# Reshaping an antibody interface against a bacterial monooxygenase

The target is a bacterial antibiotic biosynthesis monooxygenase: MYGLIGRITTAPGKRDELIAILTPGGTMAGCISYVVAKATDDADAIYVTEVWESSEAHRASLALPQVKDAISRGRLLIAKFETIAATEPVGGIGI

The starting binder is an antibody Fv: VH: QVQLVQSGAEVKKPGASVKVSCKAFGYTFTDYDTHWVRQAPGQGLEWVGWIYNGDGDTNYAQKFQGRVTMTRDTSISTAYMELSRLRSDDTAVYYCARIDDETGLSFIWGQGTMVTVSS VL: DIQMTQSPSSVSASVGDRVTIACRASESIIEILNWYQQRPGKAPQLLIYAADELHSGVPSRFSGSGSGTDFTLTINSLQPEDFATYYCQQGLTRTVTFGGGTKLEIK

A model of the two together, with the target as the first chain:
Amino acid sequence: MYGLIGRITTAPGKRDELIAILTPGGTMAGCISYVVAKATDDADAIYVTEVWESSEAHRASLALPQVKDAISRGRLLIAKFETIAATEPVGGIGI
Amino acid sequence: QVQLVQSGAEVKKPGASVKVSCKAFGYTFTDYDTHWVRQAPGQGLEWVGWIYNGDGDTNYAQKFQGRVTMTRDTSISTAYMELSRLRSDDTAVYYCARIDDETGLSFIWGQGTMVTVSS
Amino acid sequence: DIQMTQSPSSVSASVGDRVTIACRASESIIEILNWYQQRPGKAPQLLIYAADELHSGVPSRFSGSGSGTDFTLTINSLQPEDFATYYCQQGLTRTVTFGGGTKLEIK
Repeated sequence: MYGLIGRITTAPGKRDELIAILTPGGTMAGCISYVVAKATDDADAIYVTEVWESSEAHRASLALPQVKDAISRGRLLIAKFETIAATEPVGGIGI
Repeated sequence: QVQLVQSGAEVKKPGASVKVSCKAFGYTFTDYDTHWVRQAPGQGLEWVGWIYNGDGDTNYAQKFQGRVTMTRDTSISTAYMELSRLRSDDTAVYYCARIDDETGLSFIWGQGTMVTVSS
Repeated sequence: DIQMTQSPSSVSASVGDRVTIACRASESIIEILNWYQQRPGKAPQLLIYAADELHSGVPSRFSGSGSGTDFTLTINSLQPEDFATYYCQQGLTRTVTFGGGTKLEIK
């Protein structure tokens, strides 16, 4: 399994719009978990926690039309992108 | 094919304004942003800002805040950049560009518009 | 904003030489880095995207590498048509930044 933890800071007041772009519903092949959470200490920040079957599955998702559209739209709202960690998930509840 | 066609060269005096147009072909205009990038003679590329063609939202480089206005007309698939209170150091080629999500969020460039500001 | 520092600002080289151009980001841009070639009087043309992906029609003597903050463009066996200015560009966020450029001149 392949995990990613990221923090995204939006332009002022754009957090809810970015969340809507990142959480349209549906599934992605090889995605086990995809959680978008509001940061409690910054009204313009979110955390994204991802678990994938493999790093190859994550990379392949970038070619999906719905993912490309989300990235193309979402980046217009992103002031800062931070990779907190790449991880090797070993289990847990909900996965 | 994706193509961006810009308006012709402009010569302006200091203190005037200029409005450059960028007509889009070969894609759904309202699904994309339009970027503007300028290049003074012998100098590097300088990003001016973008407009999202669908809703008209904009983001300008801090250097141009208060002097640049980007607009679009969705009925003719055309984006515009207007720069006011021109100075001689605004002399540059102004490019419009579209993001290409198939090639790593790179630009597809228009042909450029020369804007010359001189007394 | 993410600053892009490009070096060297110029380089003189001979046909057949290997040339390496560096680009450094002030913070991680993952692999969202593009390289352009610009000939005098022309718009920039894409060479490499996503740090290391060769754009269609670009000769294999061009290659890119790097991730995070440190990136390179390499030209193996320099050709006469390669005399141009080269720019790196990041596109990770809502602001776009370019490197200052590297002018490649024939000696």

Binder residues are labelled HC (heavy chain) or LC (light chain), and numbering runs sequentially along each chain. All structures and outcomes here are computed, not measured in the laboratory.

The site mixes positive charge with hydrophobic surface. Target helices present R59, K68, R75 and L76, loops supply A11 and I78, and a strand adds A79 and F81. Each round mutates the best design so far, called the parent.

## The surface from target R75 to F81

Round 1 combines LC G91L and LC T95P. The glycine grazes target R75, while the threonine has no lasting contact. Predicted affinity falls sharply, and the variant cannot be placed reliably. Added bulk or proline's restricted backbone may distort CDR-L3.

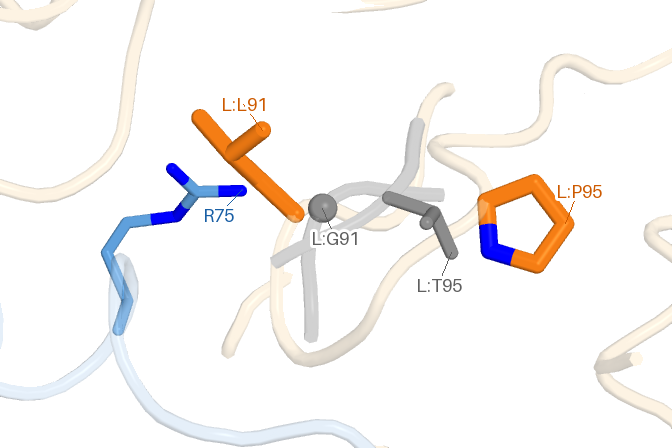
LC G91L and LC T95P near target R75, with old side chains gray, new ones orange and target residues blue. These views use one predicted model apiece and draw its polar contacts as dashes; some don't hold up in repeat predictions, and the text doesn't count them.

Round 2 makes HC W50L, HC I99R and LC T93L, whose original residues rest on target L76, R75 and I78/A79, respectively. Together they make for a far worse predicted binder, with no dependable pose. An arginine beside target R75 could be repelled, though no single mutation can be blamed.

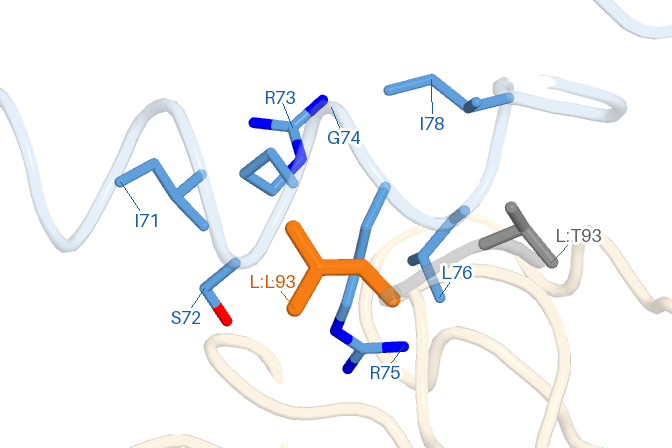
LC T93L, overlaid on the parent's pose, near target I71 through L76 and I78.

In round 3, HC Y52D replaces a ring lying against target L76, and LC E31L replaces the salt-bridge partner of target R59. Relative to the parent, the pair greatly weakens the modelled association and leaves the pose uncertain. Both probably mismatch their surroundings, putting charge against a hydrophobic residue and the reverse.

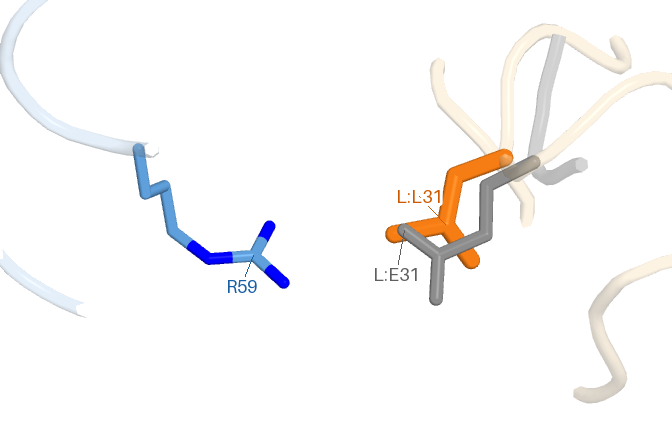
LC E31L, overlaid on the parent's pose, near target R59.

Round 4 joins HC Y52D with LC E27W and LC T93W. The tyrosine touches target L76, the glutamate brushes target K80, and the threonine meets target I78 and A79. Predicted affinity declines steeply, and no convincing pose emerges. Tryptophan may be too large at LC 93, but the repeated aspartate is also suspect.

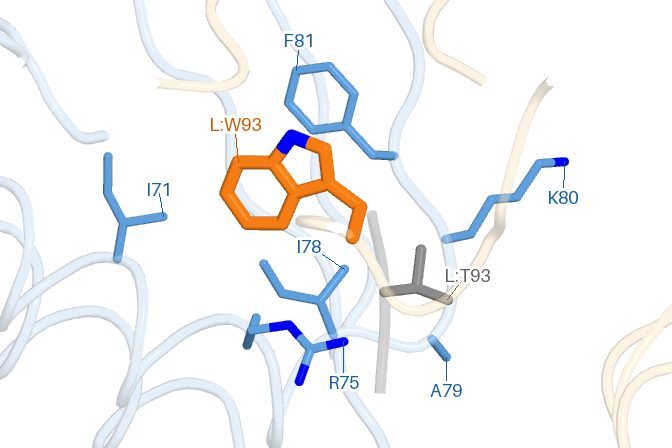
LC T93W among target I71, R75 and I78 through F81.

Round 5 tries HC W50L and LC L92A, at positions covering target L76 and F81, respectively. Computed affinity drops heavily, again without a trustworthy pose. Both side chains shrink, so lost hydrophobic packing is a plausible cause.

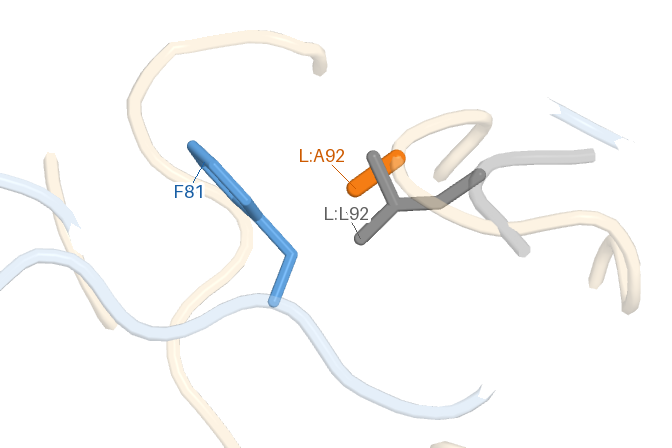
LC L92A beside target F81.

## The basic residues of the target helices

Round 6 introduces HC D33E and HC G104Y. The aspartate forms a salt bridge with target R75 and touches target L76, while the glycine has no regular partner. The pair makes for a better predicted binder and becomes the parent.

HC E33 keeps those contacts and also packs against target R75. HC Y104 lies against target L62, K68 and I71 and hydrogen-bonds to the backbone of target L62 and A63. Elsewhere, HC D101 and LC A50 gain hydrogen bonds to target S72 and R59, respectively. Longer reach and newly covered surface may both contribute.

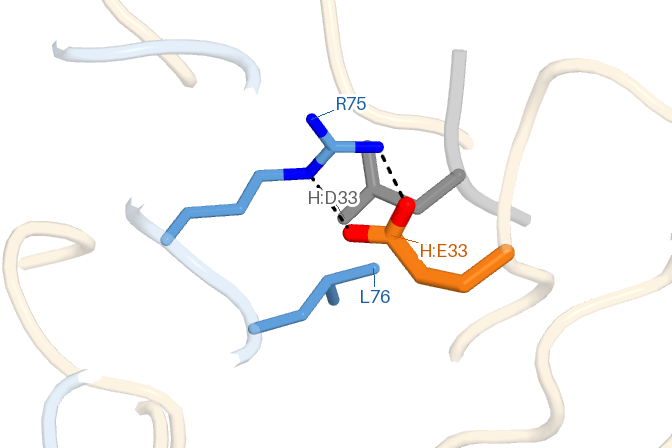
HC D33E beside target R75 and L76.

Round 7 makes HC D57E, at a position without steady contact, and LC T93V, against target I78 and A79. The modelled association strengthens, and both mutations carry forward. HC E57 reaches target K14 to form a salt bridge, and LC V93 preserves the packing. Valine resembles threonine in size but lacks its hydroxyl, which may suit these nonpolar neighbours. Either mutation could account for the gain.

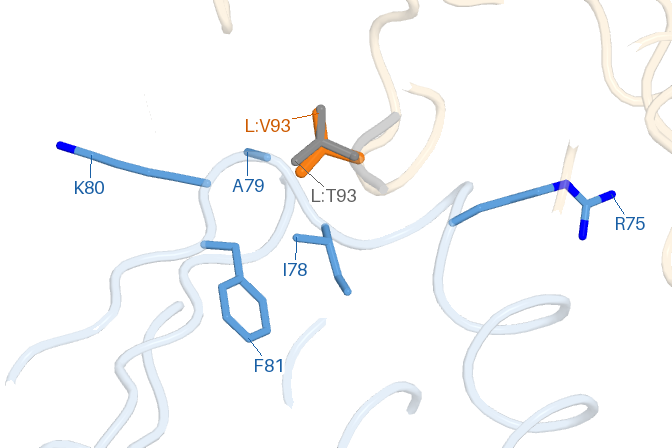
LC T93V near target R75 and I78 through F81.

Round 8 applies HC E57Y and HC E102D to the salt-bridge partners of target K14 and K68, respectively. Predicted affinity declines, so the parent stays. The tyrosine finds no stable contact, and the aspartate only skims target K68, probably because it is too short. Both lysines thus lose their salt bridges.

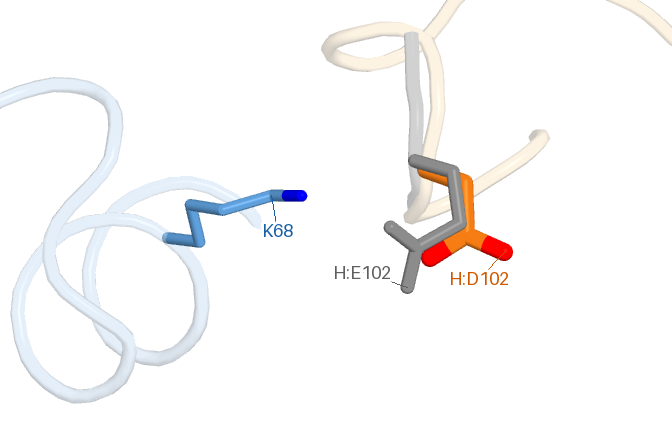
HC E102D near target K68.

Round 9 combines LC I30L, LC A50E and LC G91T. The isoleucine touches target F81, the alanine has a backbone hydrogen bond with target R59, and the glycine grazes target R75. Predicted affinity rises, and all three enter the parent.

LC L30 spans target L62 and F81, while LC T91 still makes little contact. LC E50 pairs with target K68 as HC E102 gives up that salt bridge. HC Y104 trades its hydrogen bond to target L62 for one to the backbone of target K68, and HC D101 releases target S72. Broader packing and a better-placed charge may outweigh the losses.

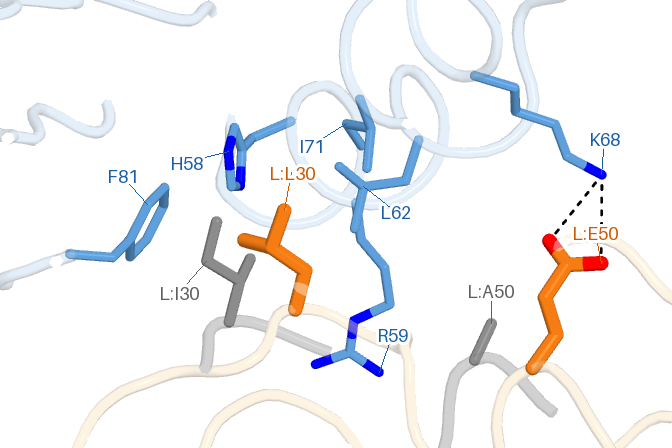
LC I30L and LC A50E with target H58, R59, L62, K68, I71 and F81.

## Around target L62 and F81

Round 10 tests HC E33D, HC S106G and LC L30S. The glutamate engages target R75 and L76, HC S106 has no consistent partner, and the leucine covers target L62 and F81. The result is a much worse predicted binder. HC D33 retains its contacts, but LC S30 loses both. That missing packing is a likely cause, and new salt bridges from LC D52 and LC E53 to target R59 do not rescue the variant.

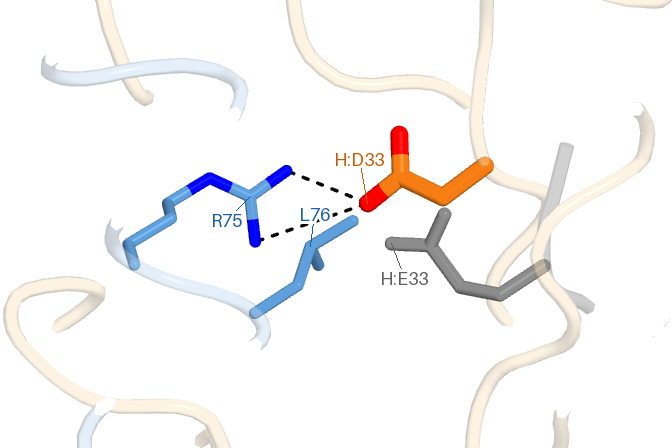
HC E33D beside target R75 and L76.

Round 11 restores starting residues through HC Y104G, LC E50A and LC V93T. The tyrosine and glutamate both hold target K68, and the valine touches target I78. Relative to the parent, the computed association weakens greatly. Threonine still meets target I78, but glycine and alanine make no sustained contact, suggesting that the grip around target K68 matters.

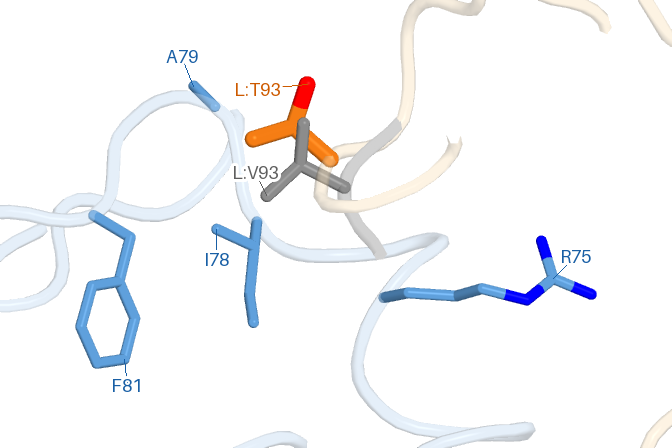
LC V93T near target R75, I78, A79 and F81.

## The rim at target K14, R59 and E82

Round 12 makes HC E57P, LC E27N and LC E31N. In that order, the glutamates pair with target K14, contact target E82 and the T83 backbone, and lean on target R59 and L62. Predicted affinity holds about steady, and the parent is retained.

The salt bridge disappears, LC N27 only brushes the strand, and LC N31 keeps target L62. These lost contacts appear dispensable, which cautions against explaining rounds 7 and 8 by the target K14 bridge alone.

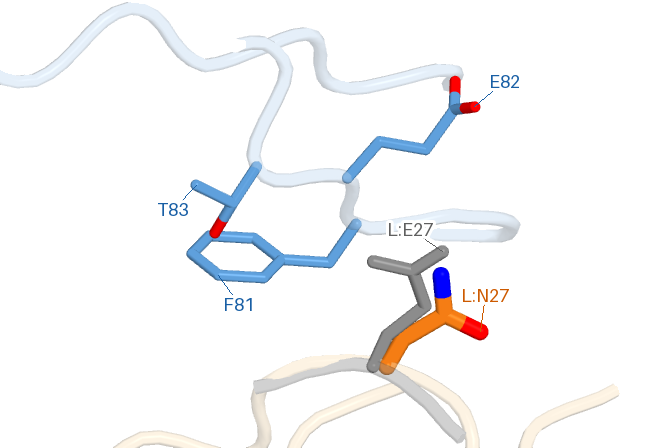
LC E27N beside target F81, E82 and T83.

## CDR-L3 and the turn at target I78

Round 13 brings HC W50I, LC L30F and LC R94F. The tryptophan covers target L76, and the leucine target L62 and F81. The arginine lies across target A11, L76, I78 and A79 and hydrogen-bonds to the backbone of target L76, while its own backbone pairs with those of target R75 and I78. Predicted affinity falls sharply.

Both phenylalanines pack, and the backbone pairing survives. However, LC F94 lacks arginine's extra hydrogen bond, HC I50 loses target L76, and HC E33 loses its salt bridge. Added hydrophobic contact apparently cannot replace these interactions.

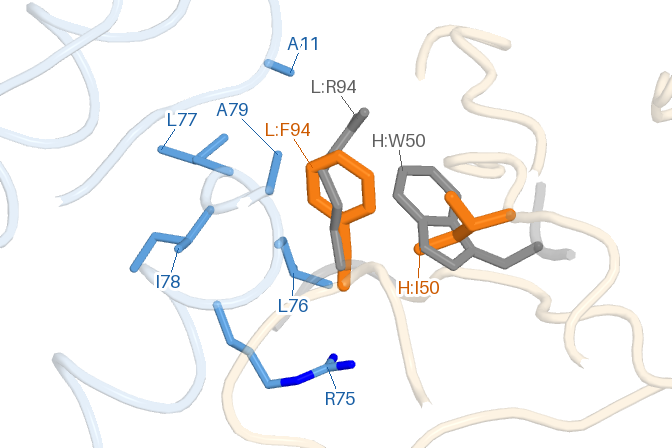
LC R94F and HC W50I with target A11 and R75 through A79.

Round 14 uses LC L30N and LC R94I to replace the same leucine on target L62 and F81 and the same arginine along the turn. They make for a far poorer predicted binder. Asparagine scarcely reaches target F81. Isoleucine keeps the backbone pairing but loses target A11, A79 and the hydrogen bond to target L76. Thinner contact at both patches probably explains the drop.

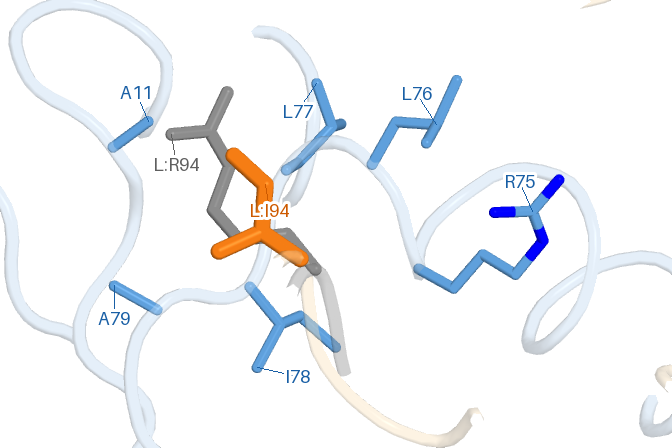
LC R94I with target A11 and R75 through A79.

Round 15 combines HC L105F, LC L30W and LC R94K. HC L105 rests on target S72 and R75, LC L30 on target L62 and F81, and LC R94 along the turn. The modelled association is much weaker than the parent's.

HC F105 exchanges target R75 for I71, and LC W30 keeps only target F81. Lysine preserves arginine's charge, packing and backbone pairing, but not its hydrogen bond to target L76. Losing that bond or accommodating the larger rings may be costly.

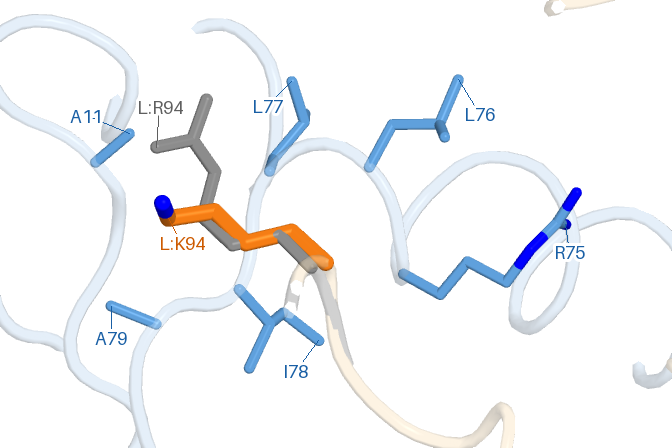
LC R94K with target A11 and R75 through A79.

## The whole interface

The best design comes from round 9 and is predicted to bind far better than the start. It carries HC D33E, D57E and G104Y, with LC I30L, A50E, G91T and T93V.

Its sequence is: VH: QVQLVQSGAEVKKPGASVKVSCKAFGYTFTDYETHWVRQAPGQGLEWVGWIYNGDGETNYAQKFQGRVTMTRDTSISTAYMELSRLRSDDTAVYYCARIDDETYLSFIWGQGTMVTVSS VL: DIQMTQSPSSVSASVGDRVTIACRASESILEILNWYQQRPGKAPQLLIYEADELHSGVPSRFSGSGSGTDFTLTINSLQPEDFATYYCQQTLVRTVTFGGGTKLEIK

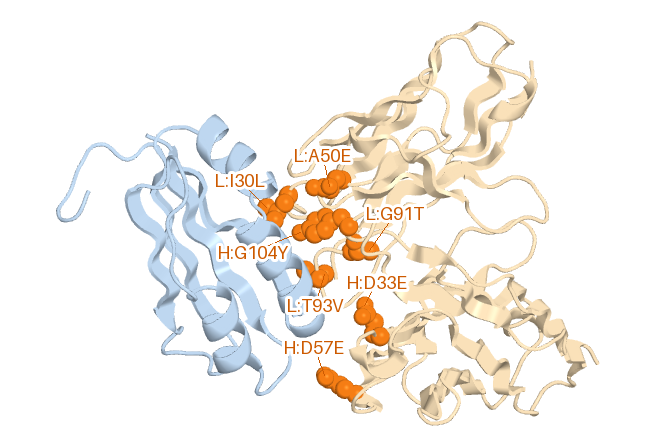
The final complex, with the target pale blue, the binder pale orange and side chains that differ from the start as orange spheres.

The predictions favor glutamates that reach the target's helical charges, with HC E33 at target R75 and LC E50 at target K68, supported by a tyrosine at HC 104. They also favor fitted hydrophobic cover: aromatic HC W50 and Y52 on target L76, aliphatic HC I99 and L105 along target R75, leucines at LC 30 and 92 on target F81, and compact LC V93 on target I78. Arginine is preferred at LC 94, where it combines packing with hydrogen bonding. The rim positions HC 57, LC 27 and LC 31 appear to allow some variation.

Because every round changes several residues, these preferences remain inferences. The predictions argue against shrinking the hydrophobic cover, placing large rings at LC 30 or 93, setting positive charge beside target R75 or an acid against target L76, and leaving target K68 without a partner.